# Shaping a nanobody against a CcdB family protein

The target, a CcdB family protein from an unclassified Nitrospirillum: MAQLDLYCLPRRPGFILEVQANLLIGLSTAAVVPLLPQQADLRILERLNPVFNIDGIVHVMLTQSIATVPRKELGPPVSSLNSQHYFDVINALDMLISGS

The starting nanobody: QVQLVESGGGSVQAGGSLRLSCVASGDTLSGYDVGWFRQAPGKEREGVAALYAYSGKTYYADSVKGRFTVSLDNAKNTVYLQMNSLKPEDTALYYCAAKEAIRRGSVYYATWDYWGQGTQVTVSA

In silico complex, binder last:
């Protein structure tokens, strides 16, 4: 279990991205953000909603839909987001939290 | 549109320092997010440090925080990576990268489009 791990969404396409800092992985909860396949009607706010190619499909990080979940409910990760995207994830979280 | 050329790599003993430079041509970097990435043999390329154009925010991989500093000299159109307290684990091919900070259509692409050739850093114990 690590920051940038991907979990399947139940019964729909897309992923749950773990954004919890690795230092805090021992907490019983995890901060997560949905990654959904891009669709024409999905509203995207520039820095807040970066897009990533995952297995050939473009996904939108819906940072404004951040949530906490009990870690026990996540199950095993199915993959992880490539670590070269770490900074864009953190930049989006900064936009959400601080507006800058 | 922008071409990036890294320099400043080399061999150094653990605890030493190096400064990497990335000179840009063809466009000014002031409108670009800029960053440093590295790849060790047999490993995936990873982000090391980044500087985001409009916020001015800098980010660092946890493994380099407090030791590495990214900066941009607009007058020289050059991105630097100051690497202090180097460890053998820092041995890798280091790449400079850039992406336009301006939105393309209604989507902010998190794709680093422009890459240099890489400069080797080797840290001996």

The site combines the target's helical residues from Ser83 to Asp94 with a loop and strand running from Glu46 to Asn53. The nanobody's CDR2 and framework meet the helical part, while CDR3 reaches both. Numbering is sequential along each chain. All structures and outcomes are model predictions, so experiments might disagree.

## S55K, K99I and S106A

Binder Lys99 forms a salt bridge with target Asp88. Ser55 grazes target Arg47, Asn91 and Ser100, and Ser106 brushes target Ile44. What happens when all three change?

The variant ranks worse than the start and has no reliable pose. Losing the salt bridge may be responsible, though this step cannot separate the mutations.

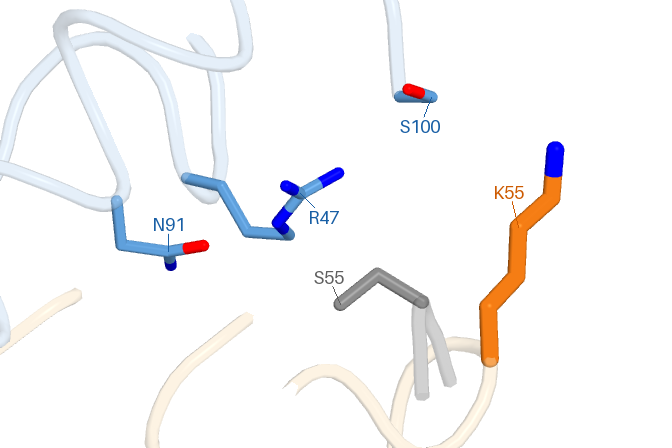
S55K near target Arg47, Asn91 and Ser100, with the old side chain gray, the new orange and target residues blue. Dashes in these pictures mark polar contacts in a single prediction; some don't hold up in repeat predictions, and the text doesn't count them.

## R103V, Y108S and Y109W

Tyr108 lies against target Glu46, Arg47 and Pro50, and Tyr109 against target Val51, while Arg103 skims target Glu46. How does rewriting this stretch fare?

Predicted binding is reduced, and placement is uncertain. Serine probably cannot replace the ring's packing, but either accompanying mutation could contribute.

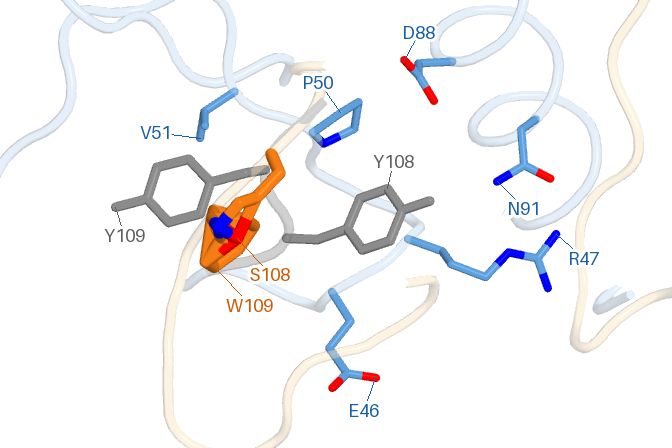
Y108S and Y109W overlaid on the earlier pose, with target Glu46, Arg47, Pro50 and Val51.

## V107A

Val107 rests on target Val51. What does trimming it to alanine do?

The ranking hardly moves, so the start remains the current lead. Alanine makes no lasting contact, suggesting that valine's contribution is modest.

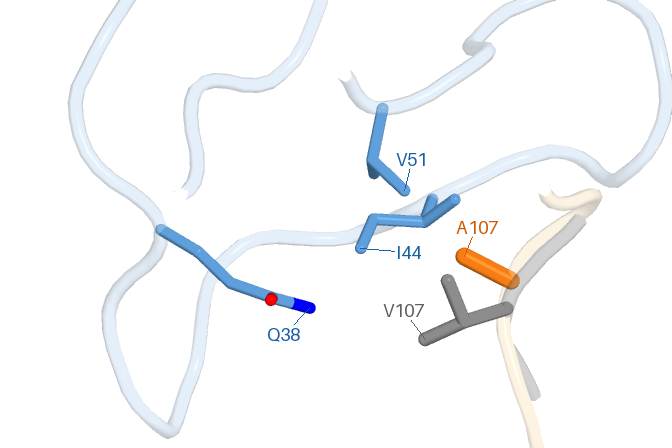
V107A beside target Gln38, Ile44 and Val51.

## I102P

Ile102, in CDR3, has no consistent contact with the target. Does proline make a difference?

It ranks better and becomes the current lead. Pro102 meets target Glu46 and Arg47, and hydrogen bonds appear from Lys57, the Gly105 backbone and Tyr108 to target Ser100, Glu46 and Asp88, respectively. Proline restricts the backbone and may settle the loop into a suitable shape.

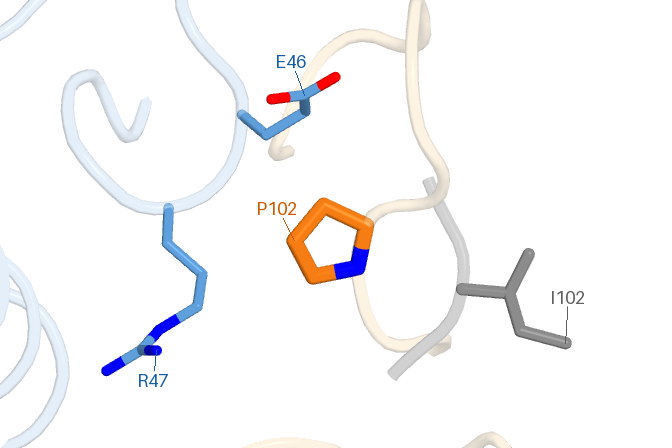
I102P with target Glu46 and Arg47.

## Y54S

Tyr54, in CDR2, also lacks a steady target partner. What if it shrinks to serine?

Predicted binding is essentially unchanged, and tyrosine stays. Ser54 just reaches target Arg47, while Pro102 loses its packing there. The ring appears dispensable.

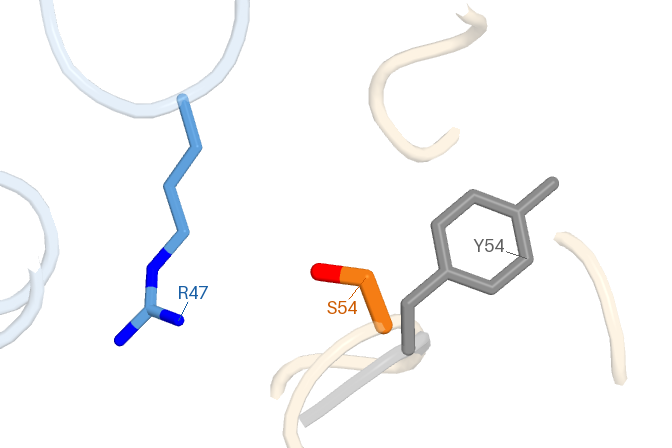
Y54S near target Arg47.

## S55W

Ser55 only grazes target Arg47, Asn91 and Ser100. How does a bulky tryptophan fare here?

It ranks far better and joins I102P in the current lead. Trp55 lies against target Arg47, plausibly because an aromatic face suits a flat, positively charged group. Tyr108 gains packing with target Asp88 and a hydrogen bond to target Asn91, although Tyr52 and Lys57 give up some contacts.

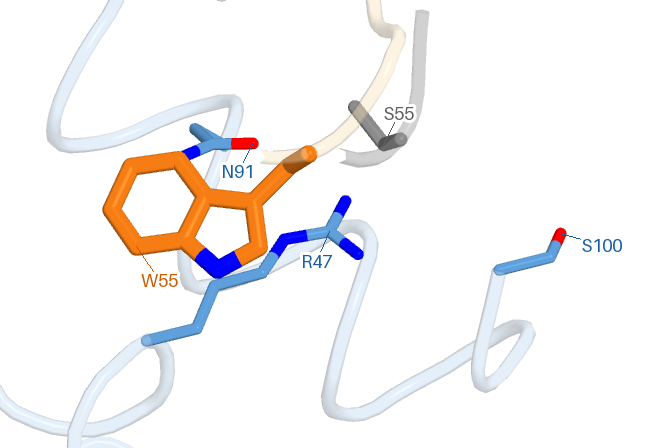
S55W with target Arg47, Asn91 and Ser100.

## Y109E

Tyr109 leans on target Val51. What follows from putting a charge beside that hydrophobic residue?

The variant ranks about the same and is not kept. Glutamate scarcely reaches Val51, so the ring's packing seems to matter little.

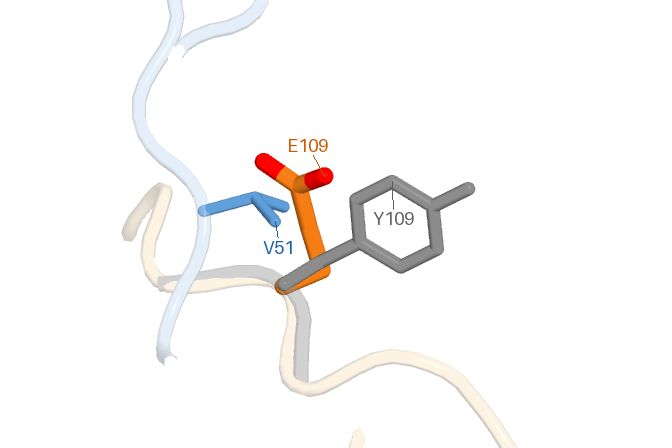
Y109E beside target Val51.

## Y54L, K99F and Y109Q

Tyr54 now brushes target Glu46, Lys99 pairs with target Asp88, and Tyr109 meets target Val51. What comes of replacing them together?

The combination is computed to be strongly unfavorable, with no dependable pose. Since positions 54 and 109 tolerate other replacements, suspicion falls on the lost lysine charge, although it is never tested alone.

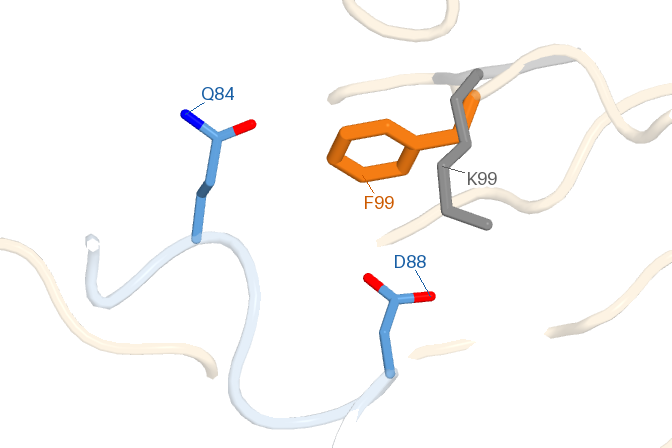
K99F overlaid on the earlier pose, with target Gln84 and Asp88.

## K57D

Lys57 forms a salt bridge with target Asp94, and both packs against target Ser100 and hydrogen bonds to its backbone. It also sits near the target's positive Arg47. Which way does charge reversal tip the balance?

Predicted binding is sharply reduced, and no clear pose emerges. Trading attraction to Asp94 for repulsion likely outweighs any relief near Arg47.

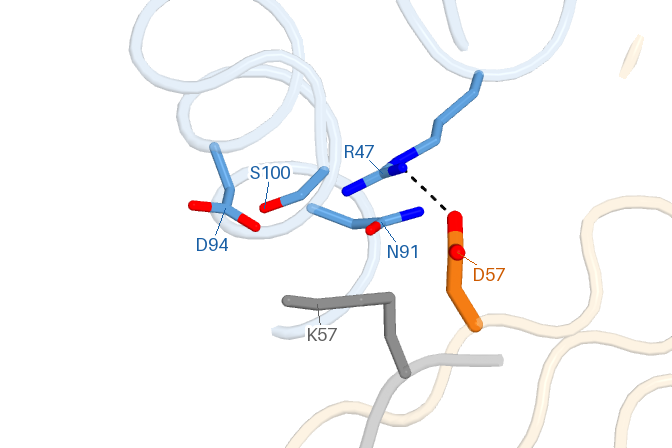
K57D among target Arg47, Asn91, Asp94 and Ser100.

## Y108L

Tyr108 now fits against target Glu46, Arg47, Pro50 and Asp88, hydrogen bonds to target Asp88 and Asn91, and pairs backbones with target Val51. Can leucine stand in?

It ranks far worse. The pose shifts, Leu108 merely skims target Ile44, and Val107 and Ala110 lose their contacts with target Val51. Tyrosine seems to anchor this part of CDR3.

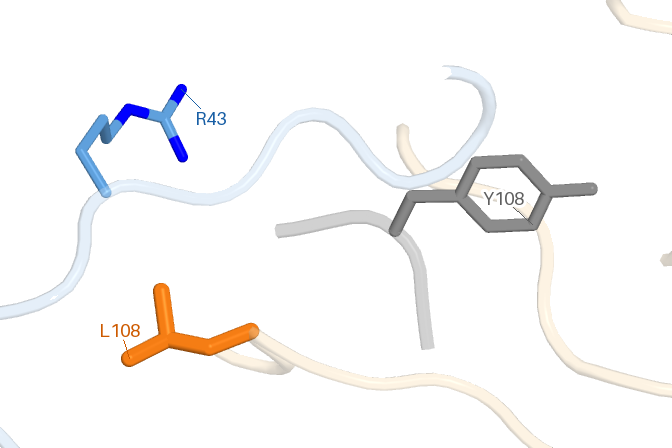
Y108L near target Arg43, with the old binder overlaid on the new pose.

## K57Y

Lys57 lies among target Asp94, Ser100 and Arg47. How does a neutral aromatic side chain do?

It is predicted to impair binding severely, leaving the pose unresolved. Tyrosine adds no negative charge, so the missing salt bridge is the simplest explanation shared with K57D.

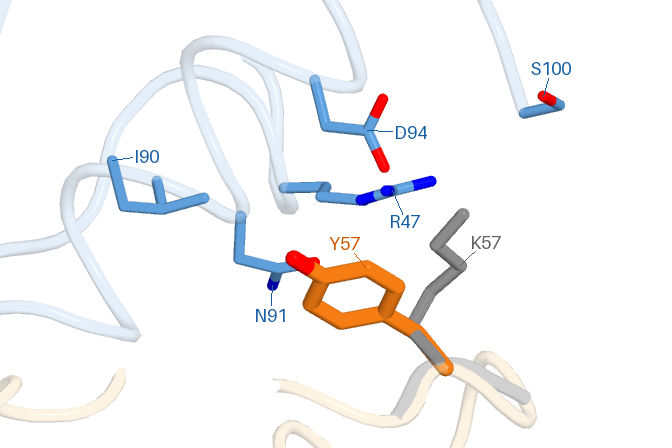
K57Y overlaid on the earlier pose, with target Arg47, Asp94 and Ser100.

## Y108I

Tyr108 spans from the target's loop to its helical Asp88 and Asn91. What about isoleucine, which branches closer to the backbone than leucine?

This ranks far worse too, without a trustworthy pose. Hydrophobic bulk apparently cannot substitute for a flat ring tipped with a hydroxyl.

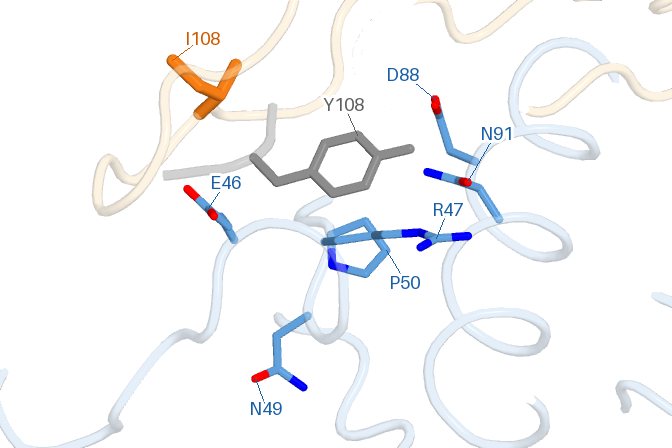
Y108I with target Glu46, Arg47, Pro50, Asp88 and Asn91.

## Y108S

Tyr108 bonds to target Asp88 and Asn91 through its hydroxyl. What happens with serine, which also carries one?

The mutation is computed to be highly unfavorable. Ser108 keeps contact with target Glu46 and the backbone bond to target Val51, but seems too short to reach the helix. Trp112 also lets go of target Gln84, and new bonds from framework Glu44 to target Ser83 do not compensate.

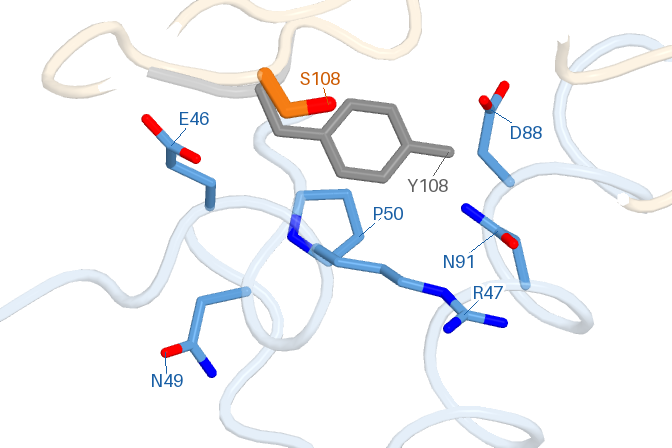
Y108S with target Glu46, Arg47, Pro50, Asp88 and Asn91.

## G105N

Gly105 lightly touches target Glu46. What does adding a side chain do?

Predicted binding stays about level, and glycine is retained. Asparagine touches Glu46 just as lightly, suggesting spare room at this edge.

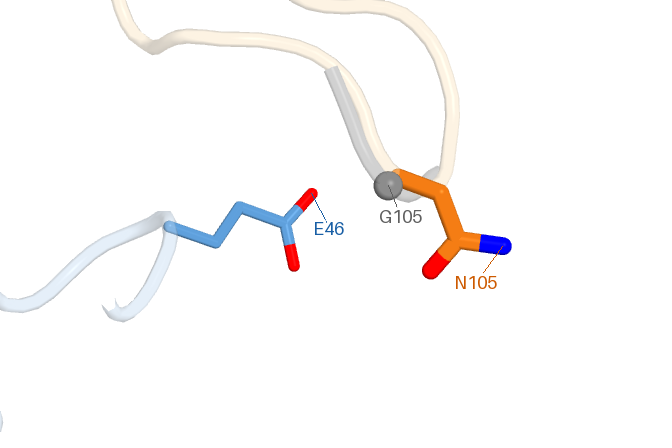
G105N beside target Glu46.

## V107M

Val107 sits against target Val51. How does the longer, flexible methionine fare?

It ranks far worse and cannot be placed reliably. Given that alanine is tolerated, crowding is a likelier cause than the loss of valine's contact.

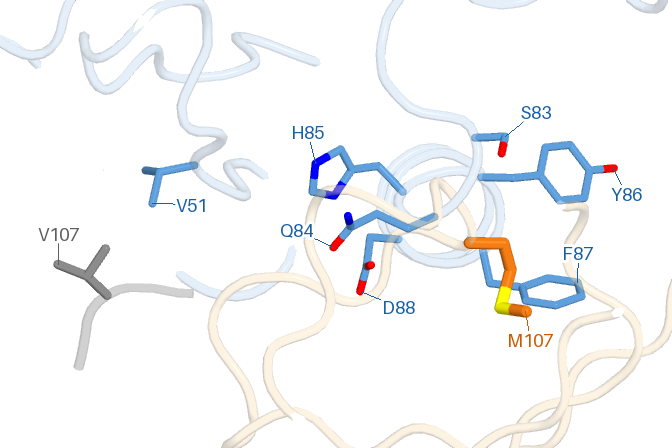
V107M overlaid on the earlier pose, with target Val51 and Ser83 through Asp88.

## Y52F, R104P and T111E

Binder Tyr52 lies against target Phe87 and Asp88 and hydrogen bonds to the latter. Arg104 grazes target Glu46, and Thr111 brushes target Asn53, Gln84 and His85. What is the joint effect of changing them?

The trio is predicted to improve binding and enters the current lead. Binder Phe52 loses the hydrogen bonds but extends its packing to target Asn91, while Pro104 still only grazes Glu46. Glu111 rests against target Asn53 and bonds to its backbone, and framework Arg45 gains a hydrogen bond to target Asn82. New contacts or a stiffer loop could explain the gain, but no single mutation can be credited.

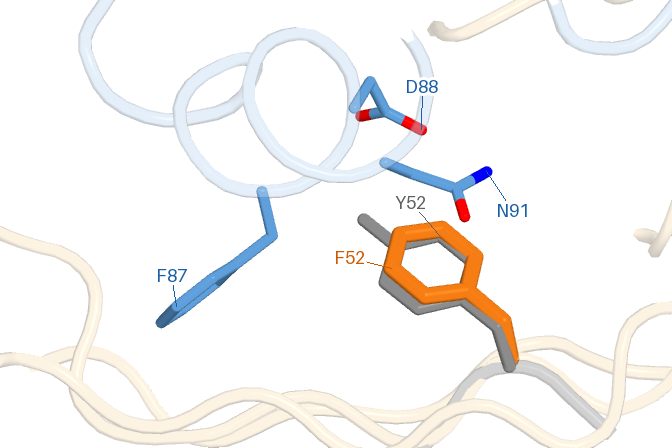
Y52F with target Phe87, Asp88 and Asn91.

## E111D

Glu111 reaches the backbone of target Asn53. Does the same charge on a shorter side chain behave alike?

Predicted binding is greatly reduced, with no convincing pose. Reach probably matters here, beyond charge alone.

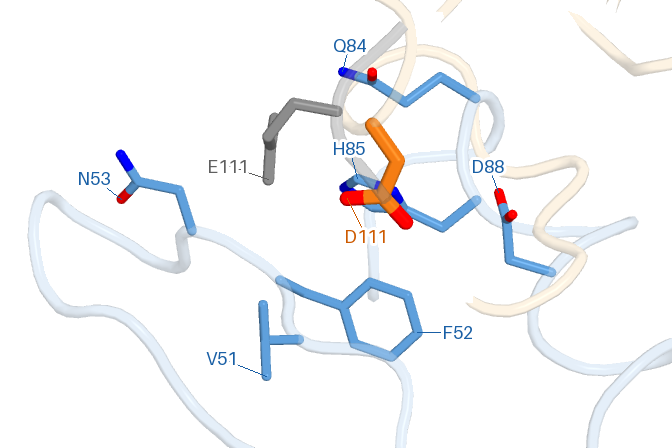
E111D overlaid on the earlier pose, with target Asn53, Gln84 and His85.

## W55T, V107L and W112N

Trp55 lies on target Arg47, and Val107 on target Val51. Trp112 packs against target Gln84 and hydrogen bonds to it and to target Asp88. What if both tryptophans shrink while valine grows?

The variant ranks far worse, its pose uncertain. Lost aromatic contacts and crowding at position 107 are both plausible causes.

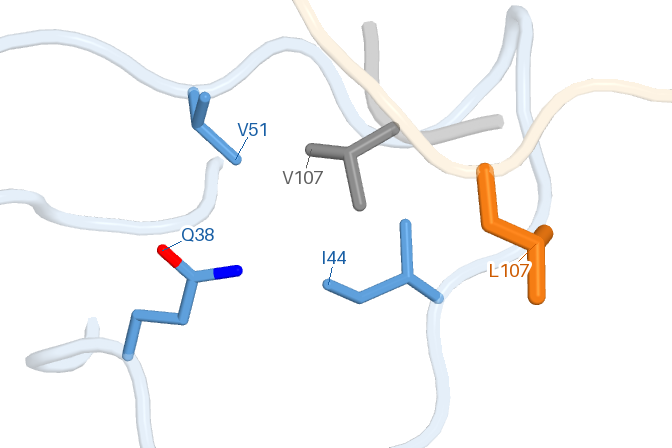
V107L overlaid on the earlier pose, with target Gln38, Ile44 and Val51.

## What this target wants

The best design carries Y52F, S55W, I102P, R104P and T111E. It ranks far better than the start, and its interface is predicted with confidence.

Its sequence: QVQLVESGGGSVQAGGSLRLSCVASGDTLSGYDVGWFRQAPGKEREGVAALFAYWGKTYYADSVKGRFTVSLDNAKNTVYLQMNSLKPEDTALYYCAAKEAPRPGSVYYAEWDYWGQGTQVTVSA

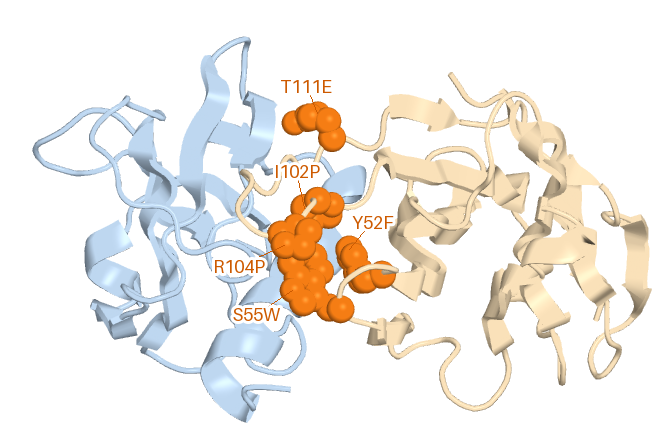
The final complex, target pale blue and binder pale orange, with side chains that differ from the start as orange spheres.

The predictions favor a binder that links the target's loop to its helix through Tyr108, covers target Arg47 with Trp55, and answers target Asp94 and Asp88 with Lys57 and, less certainly, Lys99. They also favor proline at 102 and glutamate's reach at 111. Binder Phe52, Tyr59 and Trp112 supply aromatic contacts along the helical surface, though none is tested alone.

Binder positions 54, 105 and 109 look more forgiving. The predictions argue against removing the charge at 57, shortening Glu111, lengthening Val107, or replacing Tyr108 with an aliphatic or small polar side chain.